The starting design is a 91-residue minibinder that sits against helices and a neighboring loop of its target, a TIGR02646 family protein from Pseudomonadota. All structures and binding effects described here are computed, and none has been measured.

Target sequence: MYKITRISPPKSLNANYKAWNRRYQADKASTPVKAFRWYNIACYQETRDLLISMTQNHCAFCDGPLGAESRETIEHFKPKSVFPELAFTWENLFPCCDRCQGQKLEKYDDALLKPDDIAYEFERFFIANYATGEITPSPQASAAEQYQAKVTIEHYGLNLPQRKIARRKELRCYLAMKHEMLLDEFSYRYFLME

Starting binder sequence: MSKEFKEILKKLIKQYAKKSFSDVPKEDLKKAIRTLIKKYGGYAFFEYDGKTYFIAVDKEDGKLKLWLEDITEEESEGVISYEIPEEEIEQ

Predicted structure:
Amino acid sequence: MYKITRISPPKSLNANYKAWNRRYQADKASTPVKAFRWYNIACYQETRDLLISMTQNHCAFCDGPLGAESRETIEHFKPKSVFPELAFTWENLFPCCDRCQGQKLEKYDDALLKPDDIAYEFERFFIANYATGEITPSPQASAAEQYQAKVTIEHYGLNLPQRKIARRKELRCYLAMKHEMLLDEFSYRYFLME
Amino acid sequence: MSKEFKEILKKLIKQYAKKSFSDVPKEDLKKAIRTLIKKYGGYAFFEYDGKTYFIAVDKEDGKLKLWLEDITEEESEGVISYEIPEEEIEQ
């Protein structure tokens, strides 16, 4: 995961999210159950676009590209099925590719790393194997931090075979092109070194 | 739903187009909050004049916050709100 600096929420979301969290809790408790939805399409679009901008068009978890081949999704870090009171809370929302969304679904563990945590750094929790494309828990991290890294890799499928291949290819491209392209034009930025 | 509570809700609904509860007597706002908490579990859905509304109250940082939203259409146009310190609700 590449470190994220969280930006300010959209004004429309910030004005309505507490009420919409309460409304969703009521909808979820109703008979018949009312499924989750965004109550305002313009607010959804503004929120999605701002989340994508916050990560420079990258998935918050794998740091893969958004919008070209993969659908952009809004990930509920704490899933709305368990945490309906956080369904519209800005700090619980991340831009996510459909592969990471499909691996996580509604699963959650308190050990999951948040990439926007102020104390988060890739090197604190992970090491990269540049030969294989694999990322693993850092042996320099505490046992608890190594568990956080392990849970995060497993929940988002960060070591799926195609992801290891994609990271290795991106590193080779970066080493060849880094003097001609900006870092944010590359994917898997946490994997890119000299 | 009680006749008294329905009359309070009608007053709140008339303010929805103005995006403010400023013309509602403070005692009516307090009574709505108390009734929602005591009798409705903090929220209610109700119909008035062919429209459906959602009203809710929550507690945050020692304050009670009341929301009203027109939910007739799929697209929400937003909420209006009122906030009061929790210690003032019974005064």
């Amino acid at each position: 995961m590449y470190k994220i600096t969280r930006i300010s929420p959209p004004k429309s979301l910030n004005a309505n999210y507490k009420a919409w969290n309460r409304r969703y809790q009521a909808d979820k408790a109703s008979t018949p159950v009312k499924a989750f939805r965004w109550y305002n399409i313009a607010c959804y679009q503004e929120t999605r676009d701002l989340l994508i901008s916050m990560t420079q068009n990258h998935c918050a978890f794998c740091d893969g590209p958004l919008g070209a081949e993969s659908r952009e999704t809004i990930e509920h870090f704490k899933p709305k099925s368990v945490f309906p009171e956080l369904a519209f809370t800005w700090e619980n929302l991340f831009p996510c590719c459909d592969r990471c969304q499909g691996q996580k679904l509604e699963k959650y563990d308190d050990a999951l790393l948040k990439p926007d945590d102020i104390a988060y750094e890739f090197e604190r929790f992970f090491i990269a194997n540049y030969a294989t494309g694999e990322i693993t828990p850092s042996p320099q991290a505490s046992a608890a931090e190594q568990y956080q890294a392990k849970v995060t890799i497993e929940h988002y499928g960060l070591n799926l075979p195609q992801r290891k291949i994609a990271r290795r290819k991106e590193l080779r491209c970066y080493l060849a092109m880094k003097h001609e392209m900006l870092l944010d034009e590359f994917s898997y930025r946490y994997f890119l070194m000299e | 739903m009680s006749k008294e509570f329905k009359e309070i809700l009608k007053k709140l609904i008339k303010q929805y187009a103005k995006k403010s509860f400023s013309d509602v007597p403070k005692e009516d706002l307090k009574k709505a909050i108390r009734t929602l908490i005591k009798k409705y579990g903090g929220y209610a859905f109700f119909e008035y004049d062919g429209k459906t509304y959602f009203i809710a109250v929550d507690k945050e940082d020692g304050k009670l916050k009341l929301w009203l939203e027109d939910i007739t259409e799929e697209e929400s146009e937003g909420v209006i709100s009122y906030e009061i310190p929790e210690e003032e609700i019974e005064q």

The binder lays three strands across a target helix rich in positive charge. Its Tyr43, Phe45, Phe54, Ala56 and Trp67 cover the target's Lys18, Ala19, Arg22, Arg23 and Ala26, while its Glu60 and Glu69 form salt bridges with Lys18 and Arg23, respectively. A binder loop carrying Glu74, Glu75 and Ser76 adds hydrogen bonds along the target from Arg37 to Ile41. Each round edits the parent sequence, meaning the best design so far, and is judged against it.

## Round 1: Position 67

Problem: What happens on changing tryptophan 67 to phenylalanine in the binder's third strand?

Solution: The variant comes out ahead in the prediction and becomes the parent sequence. Both rings rest against the target's Lys18 and Ala19, so the contacts do not explain the gain. Perhaps the smaller ring fits this patch more comfortably.

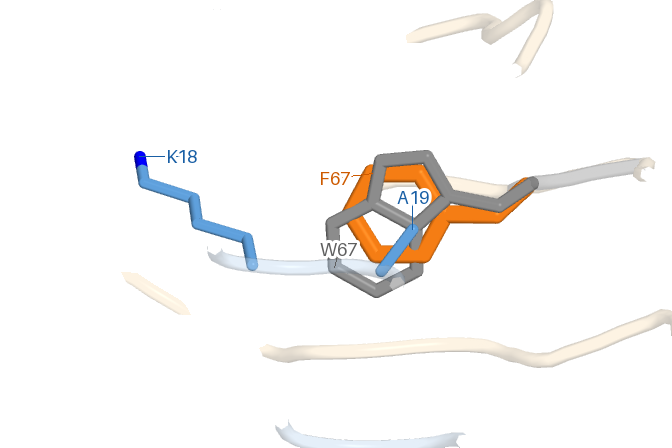
Tryptophan 67 to phenylalanine beside Lys18 and Ala19, with the old side chain gray, the new one orange and target residues blue. Each close-up shows one of several predicted models, with close polar atoms joined by dashes; the text follows the consensus of the predictions, so the two can differ.

## Round 2: Positions 42 and 67

Problem: How does the binder fare with glycine 42 to glutamate, in a loop, plus phenylalanine 67 to histidine?

Solution: It is a poorer predicted binder, so the parent sequence stays. Its Glu42 and Asp58 both gain salt bridges to target Arg22, but His67 touches only target Ala19, letting go of Lys18. The lost packing may outweigh the new charge pairs, though neither edit is tested alone.

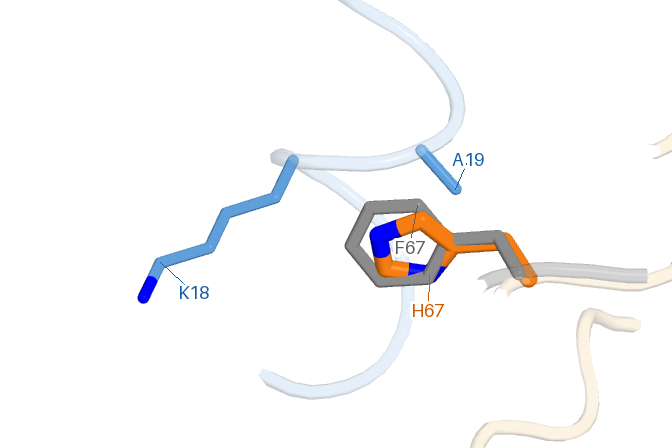
Phenylalanine 67 to histidine, with target Lys18 and Ala19.

## Round 3: Positions 54 and 58

Problem: Suppose the second strand takes phenylalanine 54 to glutamine and aspartate 58 to threonine. What follows?

Solution: The calculation strongly disfavors the pair. Phe54 had covered target Arg22, Arg23 and Ala26, and now the binder sits differently. Gln54 hydrogen-bonds to the backbone of target Phe36 and leans on Arg37, while Thr58, replacing a residue with no lasting contact, meets target Ala35. Losing the broad ring plausibly frees the sheet from the helix.

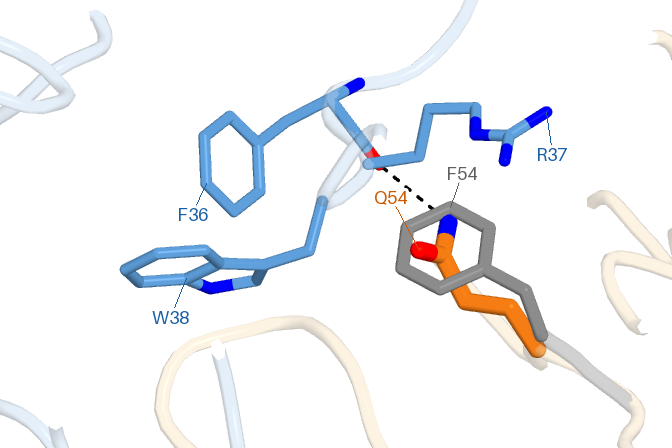
Phenylalanine 54 to glutamine near target Phe36, Arg37 and Trp38, with the old binder laid onto the new pose.

## Round 4: Positions 69 and 75

Problem: What comes of glutamate 69 to leucine in the third strand, with glutamate 75 to isoleucine in the following loop?

Solution: This variant falls far behind in the prediction. Leu69 touches target Ala19 but gives up the hydrogen bond to Trp20 and the salt bridge to Arg23. Ile75 only grazes target Asn40 and loses the bond to Ile41's backbone, and its loop neighbors shed contacts too. Hydrocarbon side chains cannot accept hydrogen bonds, which probably matters here.

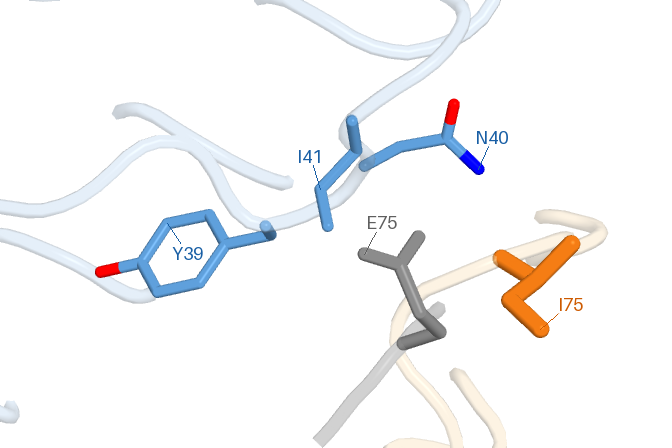
Glutamate 75 to isoleucine, with target Tyr39, Asn40 and Ile41.

## Round 5: Positions 54 and 79

Problem: Phenylalanine 54 to methionine and, in the loop, valine 79 to isoleucine both preserve nonpolar character. How do they fare?

Solution: The result is a much poorer predicted binder, with no reliable placement on the target. In the parent sequence, Phe54 spans three helix residues, and Val79 touches target Ala19 while its backbone bonds to Asn16. Shape may matter as well as hydrophobicity, but the two effects cannot be separated.

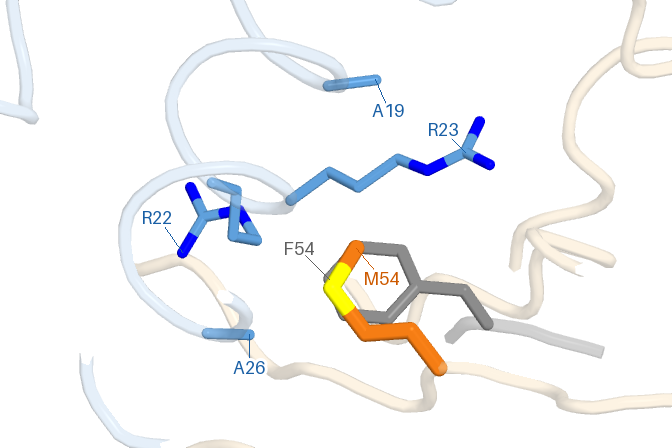
Phenylalanine 54 to methionine, with target Ala19, Arg22, Arg23 and Ala26.

## Round 6: Positions 74 and 75

Problem: What if the loop takes glutamate 74 to valine and glutamate 75 to leucine?

Solution: The pair is heavily disfavored by the calculation, and its bound arrangement is uncertain. Glu74 had bonded to target Arg37 through its backbone, which valine could in principle also do. Suspicion therefore leans toward losing Glu75's hold on target Asn40 and Ile41.

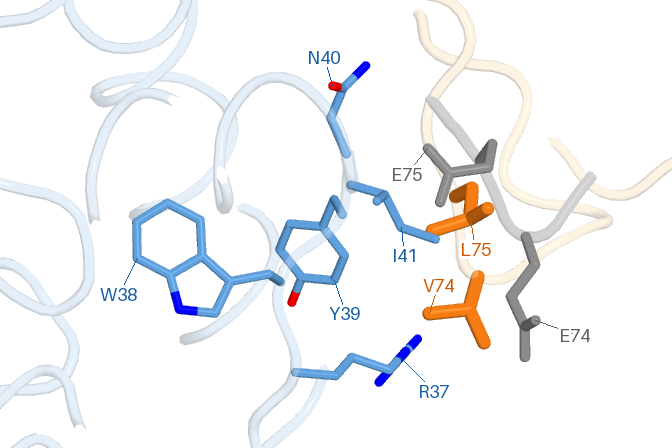
Glutamate 74 to valine and glutamate 75 to leucine, along target Arg37 through Ile41.

## Round 7: Position 58

Problem: Does aspartate 58 to proline, in the second strand, make a difference?

Solution: It puts the design far behind in the prediction. Asp58 has no steady partner on the target in the parent sequence, so lost contacts do not explain why the variant cannot be placed confidently. Proline lacks a backbone amide hydrogen and restricts the chain's angles, so it may distort the strand.

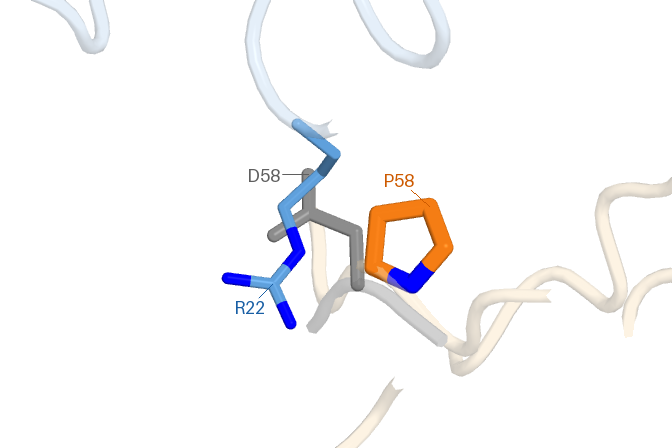
Aspartate 58 to proline near target Arg22, with the variant laid onto the earlier pose.

## Round 8: Position 65

Problem: Lysine 65 to glutamate reverses a charge on the third strand. What is the effect?

Solution: The variant comes out about level in the prediction and is not kept. Lys65 had sat near the like-charged target Lys18, and Glu65 forms a salt bridge with it, while binder Ala56 settles against target Arg22. These attractive contacts bring no clear benefit, possibly because water competes for the charges.

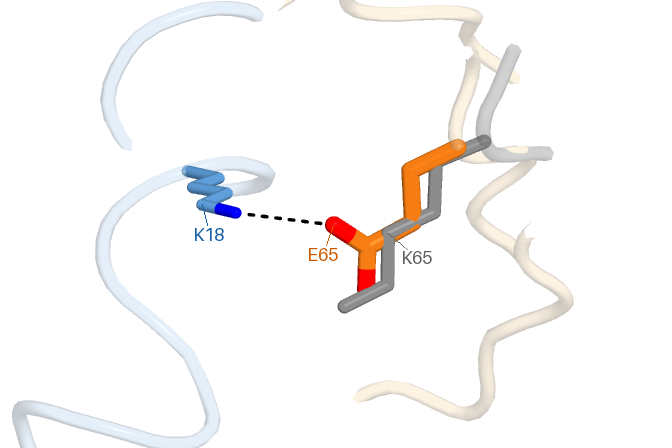
Lysine 65 to glutamate, with target Lys18.

## Round 9: Positions 69 and 78

Problem: Where do glutamate 69 to tryptophan and the loop edit glycine 78 to serine leave the design?

Solution: They leave it a far poorer predicted binder, without a dependable pose. Tryptophan cannot reproduce Glu69's salt bridge to target Arg23 and is ill suited to replace its hydrogen bond to Trp20. Gly78 only brushes target Asn16, although its flexibility could also matter.

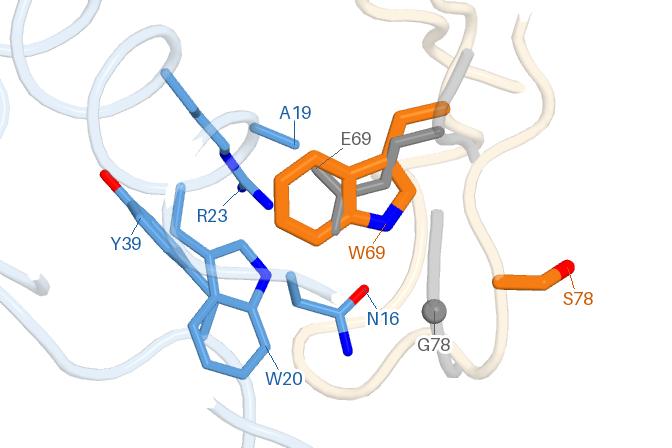
Glutamate 69 to tryptophan and glycine 78 to serine, with target Asn16, Trp20 and Arg23.

## Round 10: Positions 56 and 78

Problem: Consider alanine 56 to glutamine, in the second strand, with glycine 78 to histidine. What do larger side chains do here?

Solution: The calculation disfavors them by a wide margin. Ala56 and Gly78 lightly touch target Arg22 and Asn16, respectively, and the variant's contacts are too uncertain to read. Crowding at either site, or a stiffer loop, could be responsible.

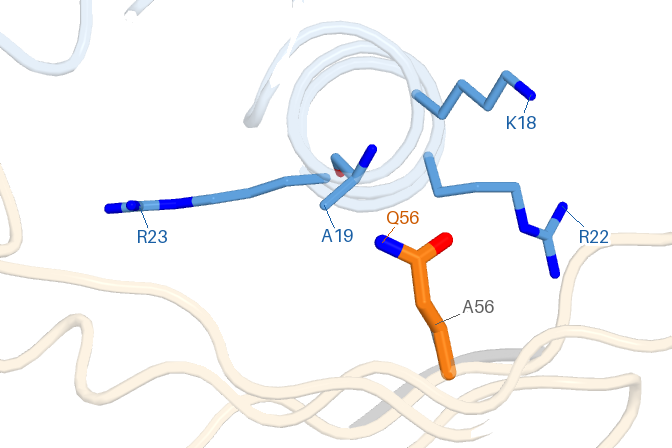
Alanine 56 to glutamine, overlaid on the earlier pose near target Lys18, Ala19, Arg22 and Arg23.

## Round 11: Position 54

Problem: How does phenylalanine 54 to arginine perform by itself?

Solution: It comes out far behind in the prediction, and no convincing complex emerges. The ring had lain against target Arg22, Arg23 and Ala26. Arginine would bring a positive charge up to two others, so repulsion likely compounds the loss of aromatic packing.

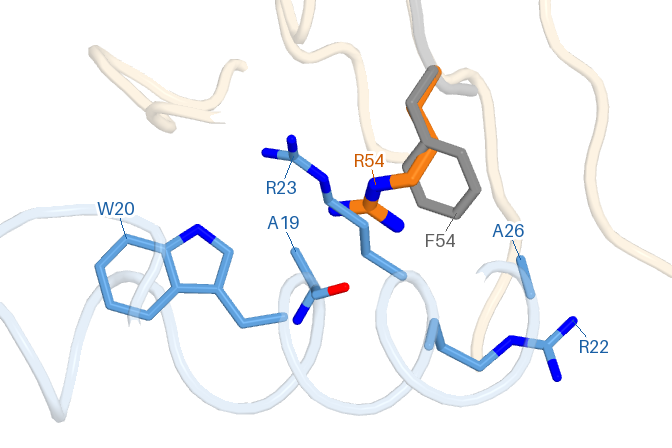
Phenylalanine 54 to arginine, overlaid on the earlier pose near target Arg22, Arg23 and Ala26.

## Round 12: Position 75

Problem: Glutamate 75 to threonine keeps the position polar. What is the outcome?

Solution: Threonine makes a much poorer predicted binder, whose position on the target is unresolved. Glu75 lies along target Asn40 and Ile41 and hydrogen-bonds to the latter's backbone. A short, uncharged side chain probably cannot do the same, and this lone edit shows that position 75 matters in its own right.

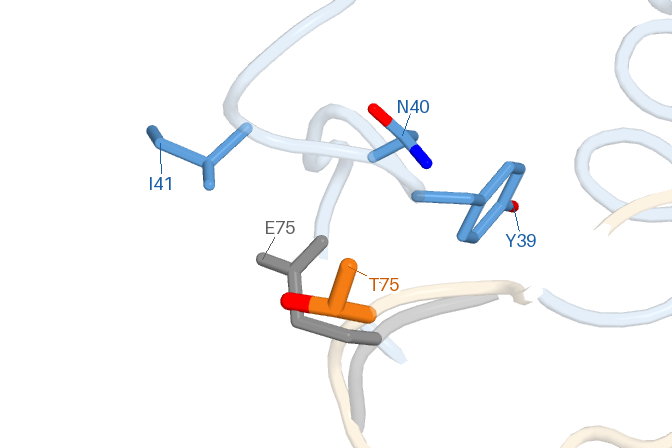
Glutamate 75 to threonine, with target Tyr39, Asn40 and Ile41.

## Round 13: Positions 67 and 75

Problem: What about phenylalanine 67 to isoleucine together with glutamate 75 to arginine?

Solution: This combination is strongly disfavored by the calculation and yields no trustworthy pose. Arginine is long, but it donates hydrogen bonds where Glu75 presumably accepts one from target Ile41. Removing the ring that covers target Lys18 and Ala19 may add to the cost.

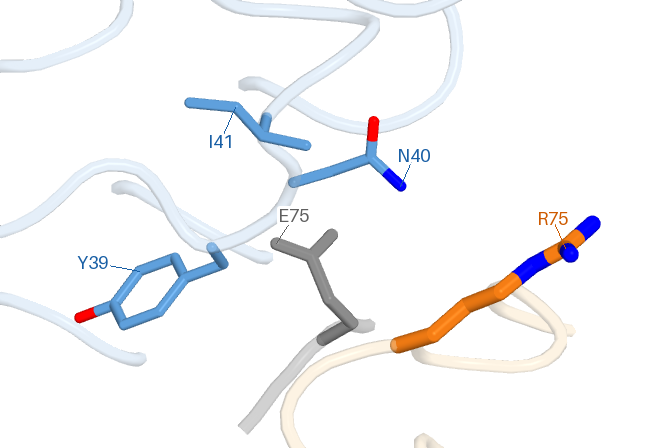
Glutamate 75 to arginine, overlaid on the earlier pose near target Tyr39, Asn40 and Ile41.

## Round 14: Positions 71 and 76

Problem: How does the loop respond to isoleucine 71 to arginine and serine 76 to leucine?

Solution: The design drops far behind in the prediction, with its placement in doubt. Ile71 had rested on target Arg23, which might repel an arginine. Ser76 had nestled against target Tyr39, its backbone bonding to Tyr39 and Asn40, and a bulkier leucine might disturb that close approach. Either edit could account for the loss.

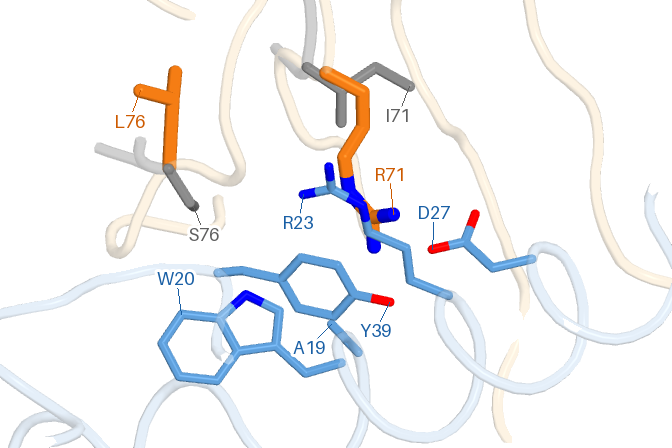
Isoleucine 71 to arginine and serine 76 to leucine, overlaid on the earlier pose near target Arg23, Asp27 and Tyr39.

## Round 15: Position 75

Problem: What does an aromatic ring do, as in glutamate 75 to phenylalanine?

Solution: It gives a far poorer predicted binder with no settled pose. A ring offers surface for packing against target Asn40 and Ile41, but cannot make glutamate's hydrogen bond to the backbone. That polar link appears to be what this site needs.

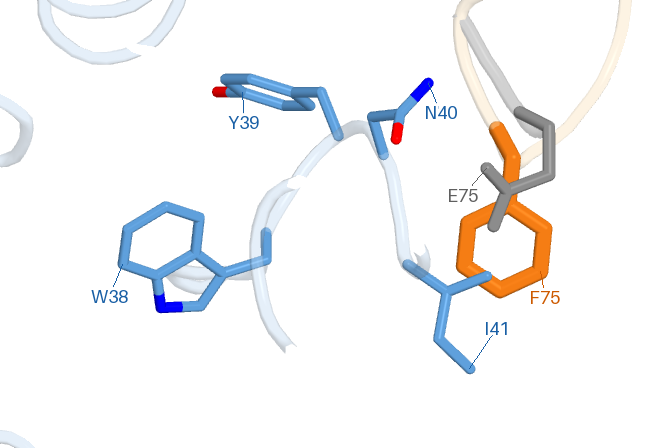
Glutamate 75 to phenylalanine, with target Trp38 through Ile41.

## Round 16: Positions 60 and 75

Problem: What happens when glutamate 60 to lysine, in the second strand, accompanies glutamate 75 to phenylalanine?

Solution: The calculation heavily disfavors this variant too, leaving its contacts uncertain. Glu60 had formed a salt bridge with target Lys18, which lysine would be expected to repel. Since Phe75 alone already causes a large setback, the share due to Lys60 is unknown.

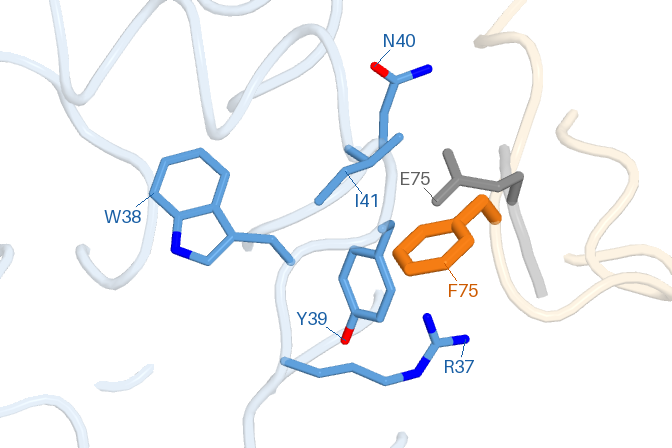
Glutamate 75 to phenylalanine, with target Arg37 through Ile41.

## Round 17: Positions 42 and 56

Problem: Take glycine 42 to leucine and alanine 56 to serine. Which way does the design move?

Solution: It moves ahead in the prediction, and both edits join the parent sequence. The old residues only skimmed target Arg22, whereas Leu42 and Ser56 both pack against it. Binder Glu60 and Val79 also gain packing on target Lys18 and Asn16, respectively. A snugger fit around the long arginine side chain may explain the gain, though neither edit can claim it alone.

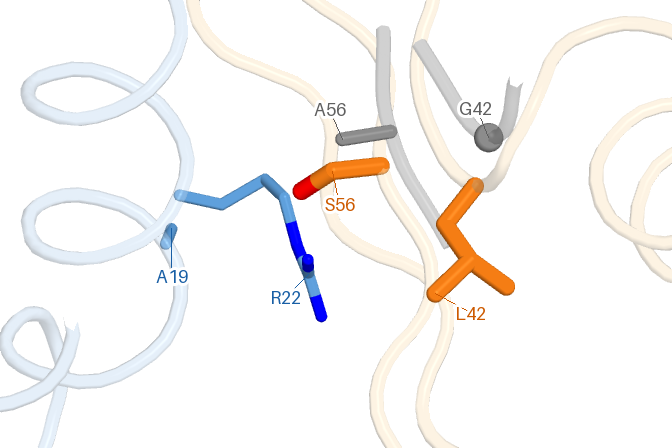
Glycine 42 to leucine and alanine 56 to serine, with target Ala19 and Arg22.

## Round 18: Positions 13 and 65

Problem: What results from isoleucine 13 to alanine, in the binder's first helix, combined with lysine 65 to glutamate?

Solution: The pair is favored by the calculation and is kept. Position 13 makes no lasting target contact before or after. Lys65 has none in this parent sequence either, while Glu65 forms a salt bridge with target Lys18. Meanwhile, binder Glu60 and Val79 lose packing on target Lys18 and Ala19, respectively. Because Glu65 alone made no clear difference in round 8, the gain may depend on Ala13, the changed parent sequence or their combination with the bridge.

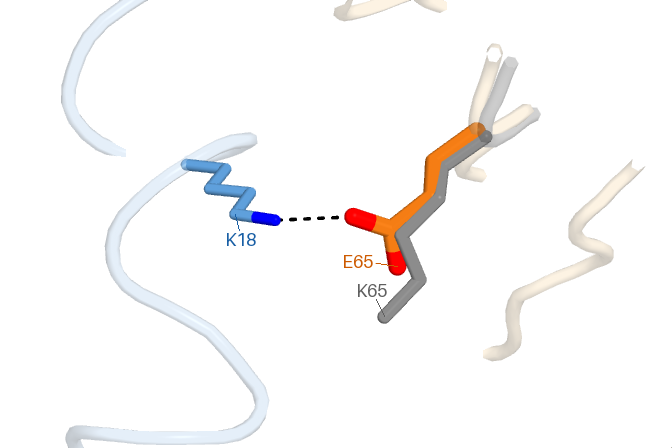
Lysine 65 to glutamate beside target Lys18.

## What the target wants

The best design carries Ala13, Leu42, Ser56, Glu65 and Phe67. It is a far better predicted binder than the start, with a confidently modelled interface.

Final binder sequence: MSKEFKEILKKLAKQYAKKSFSDVPKEDLKKAIRTLIKKYGLYAFFEYDGKTYFISVDKEDGKLELFLEDITEEESEGVISYEIPEEEIEQ

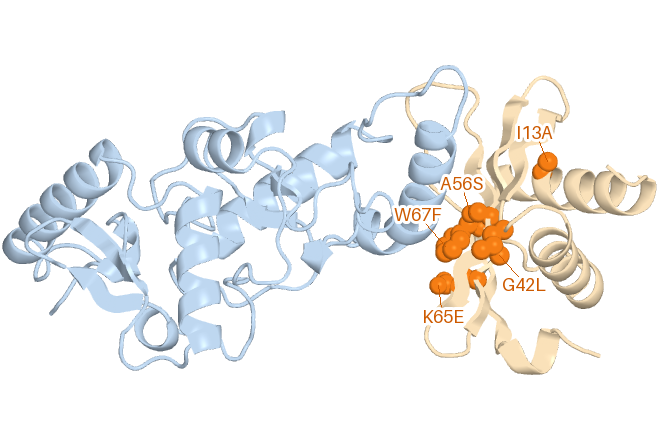
The whole final complex, with the target pale blue, the binder pale orange and side chains that differ from the start as orange spheres.

Along the target helix, the predictions favor nonpolar packing bordered by acidic residues. The binder's Phe54 covers target Arg22 and Arg23, and its Phe67, preferred to tryptophan, covers Lys18 and Ala19. Binder Tyr43, Phe45 and Ile71 extend that surface, while Leu42 and a small Ser56 are favored as a pair beside target Arg22. Around them, binder Glu60 and Glu65 pair with target Lys18, Asp58 with Arg22, and Glu69 with Arg23 while also bonding to Trp20. An extra salt bridge, however, does not guarantee a predicted gain.

From target Arg37 to Ile41, the predictions favor keeping the binder's Glu75, flanked by the backbone hydrogen bonds of Glu74 and Ser76. Every variant that replaces Glu75 falls far behind. The predictions also argue against arginine at binder position 54 and proline at 58. Less certainly, since the evidence comes from paired edits, they discourage other replacements of Phe54, nonpolar residues at 69, positive charge at 71, and bulky side chains at 56, 76 or 78.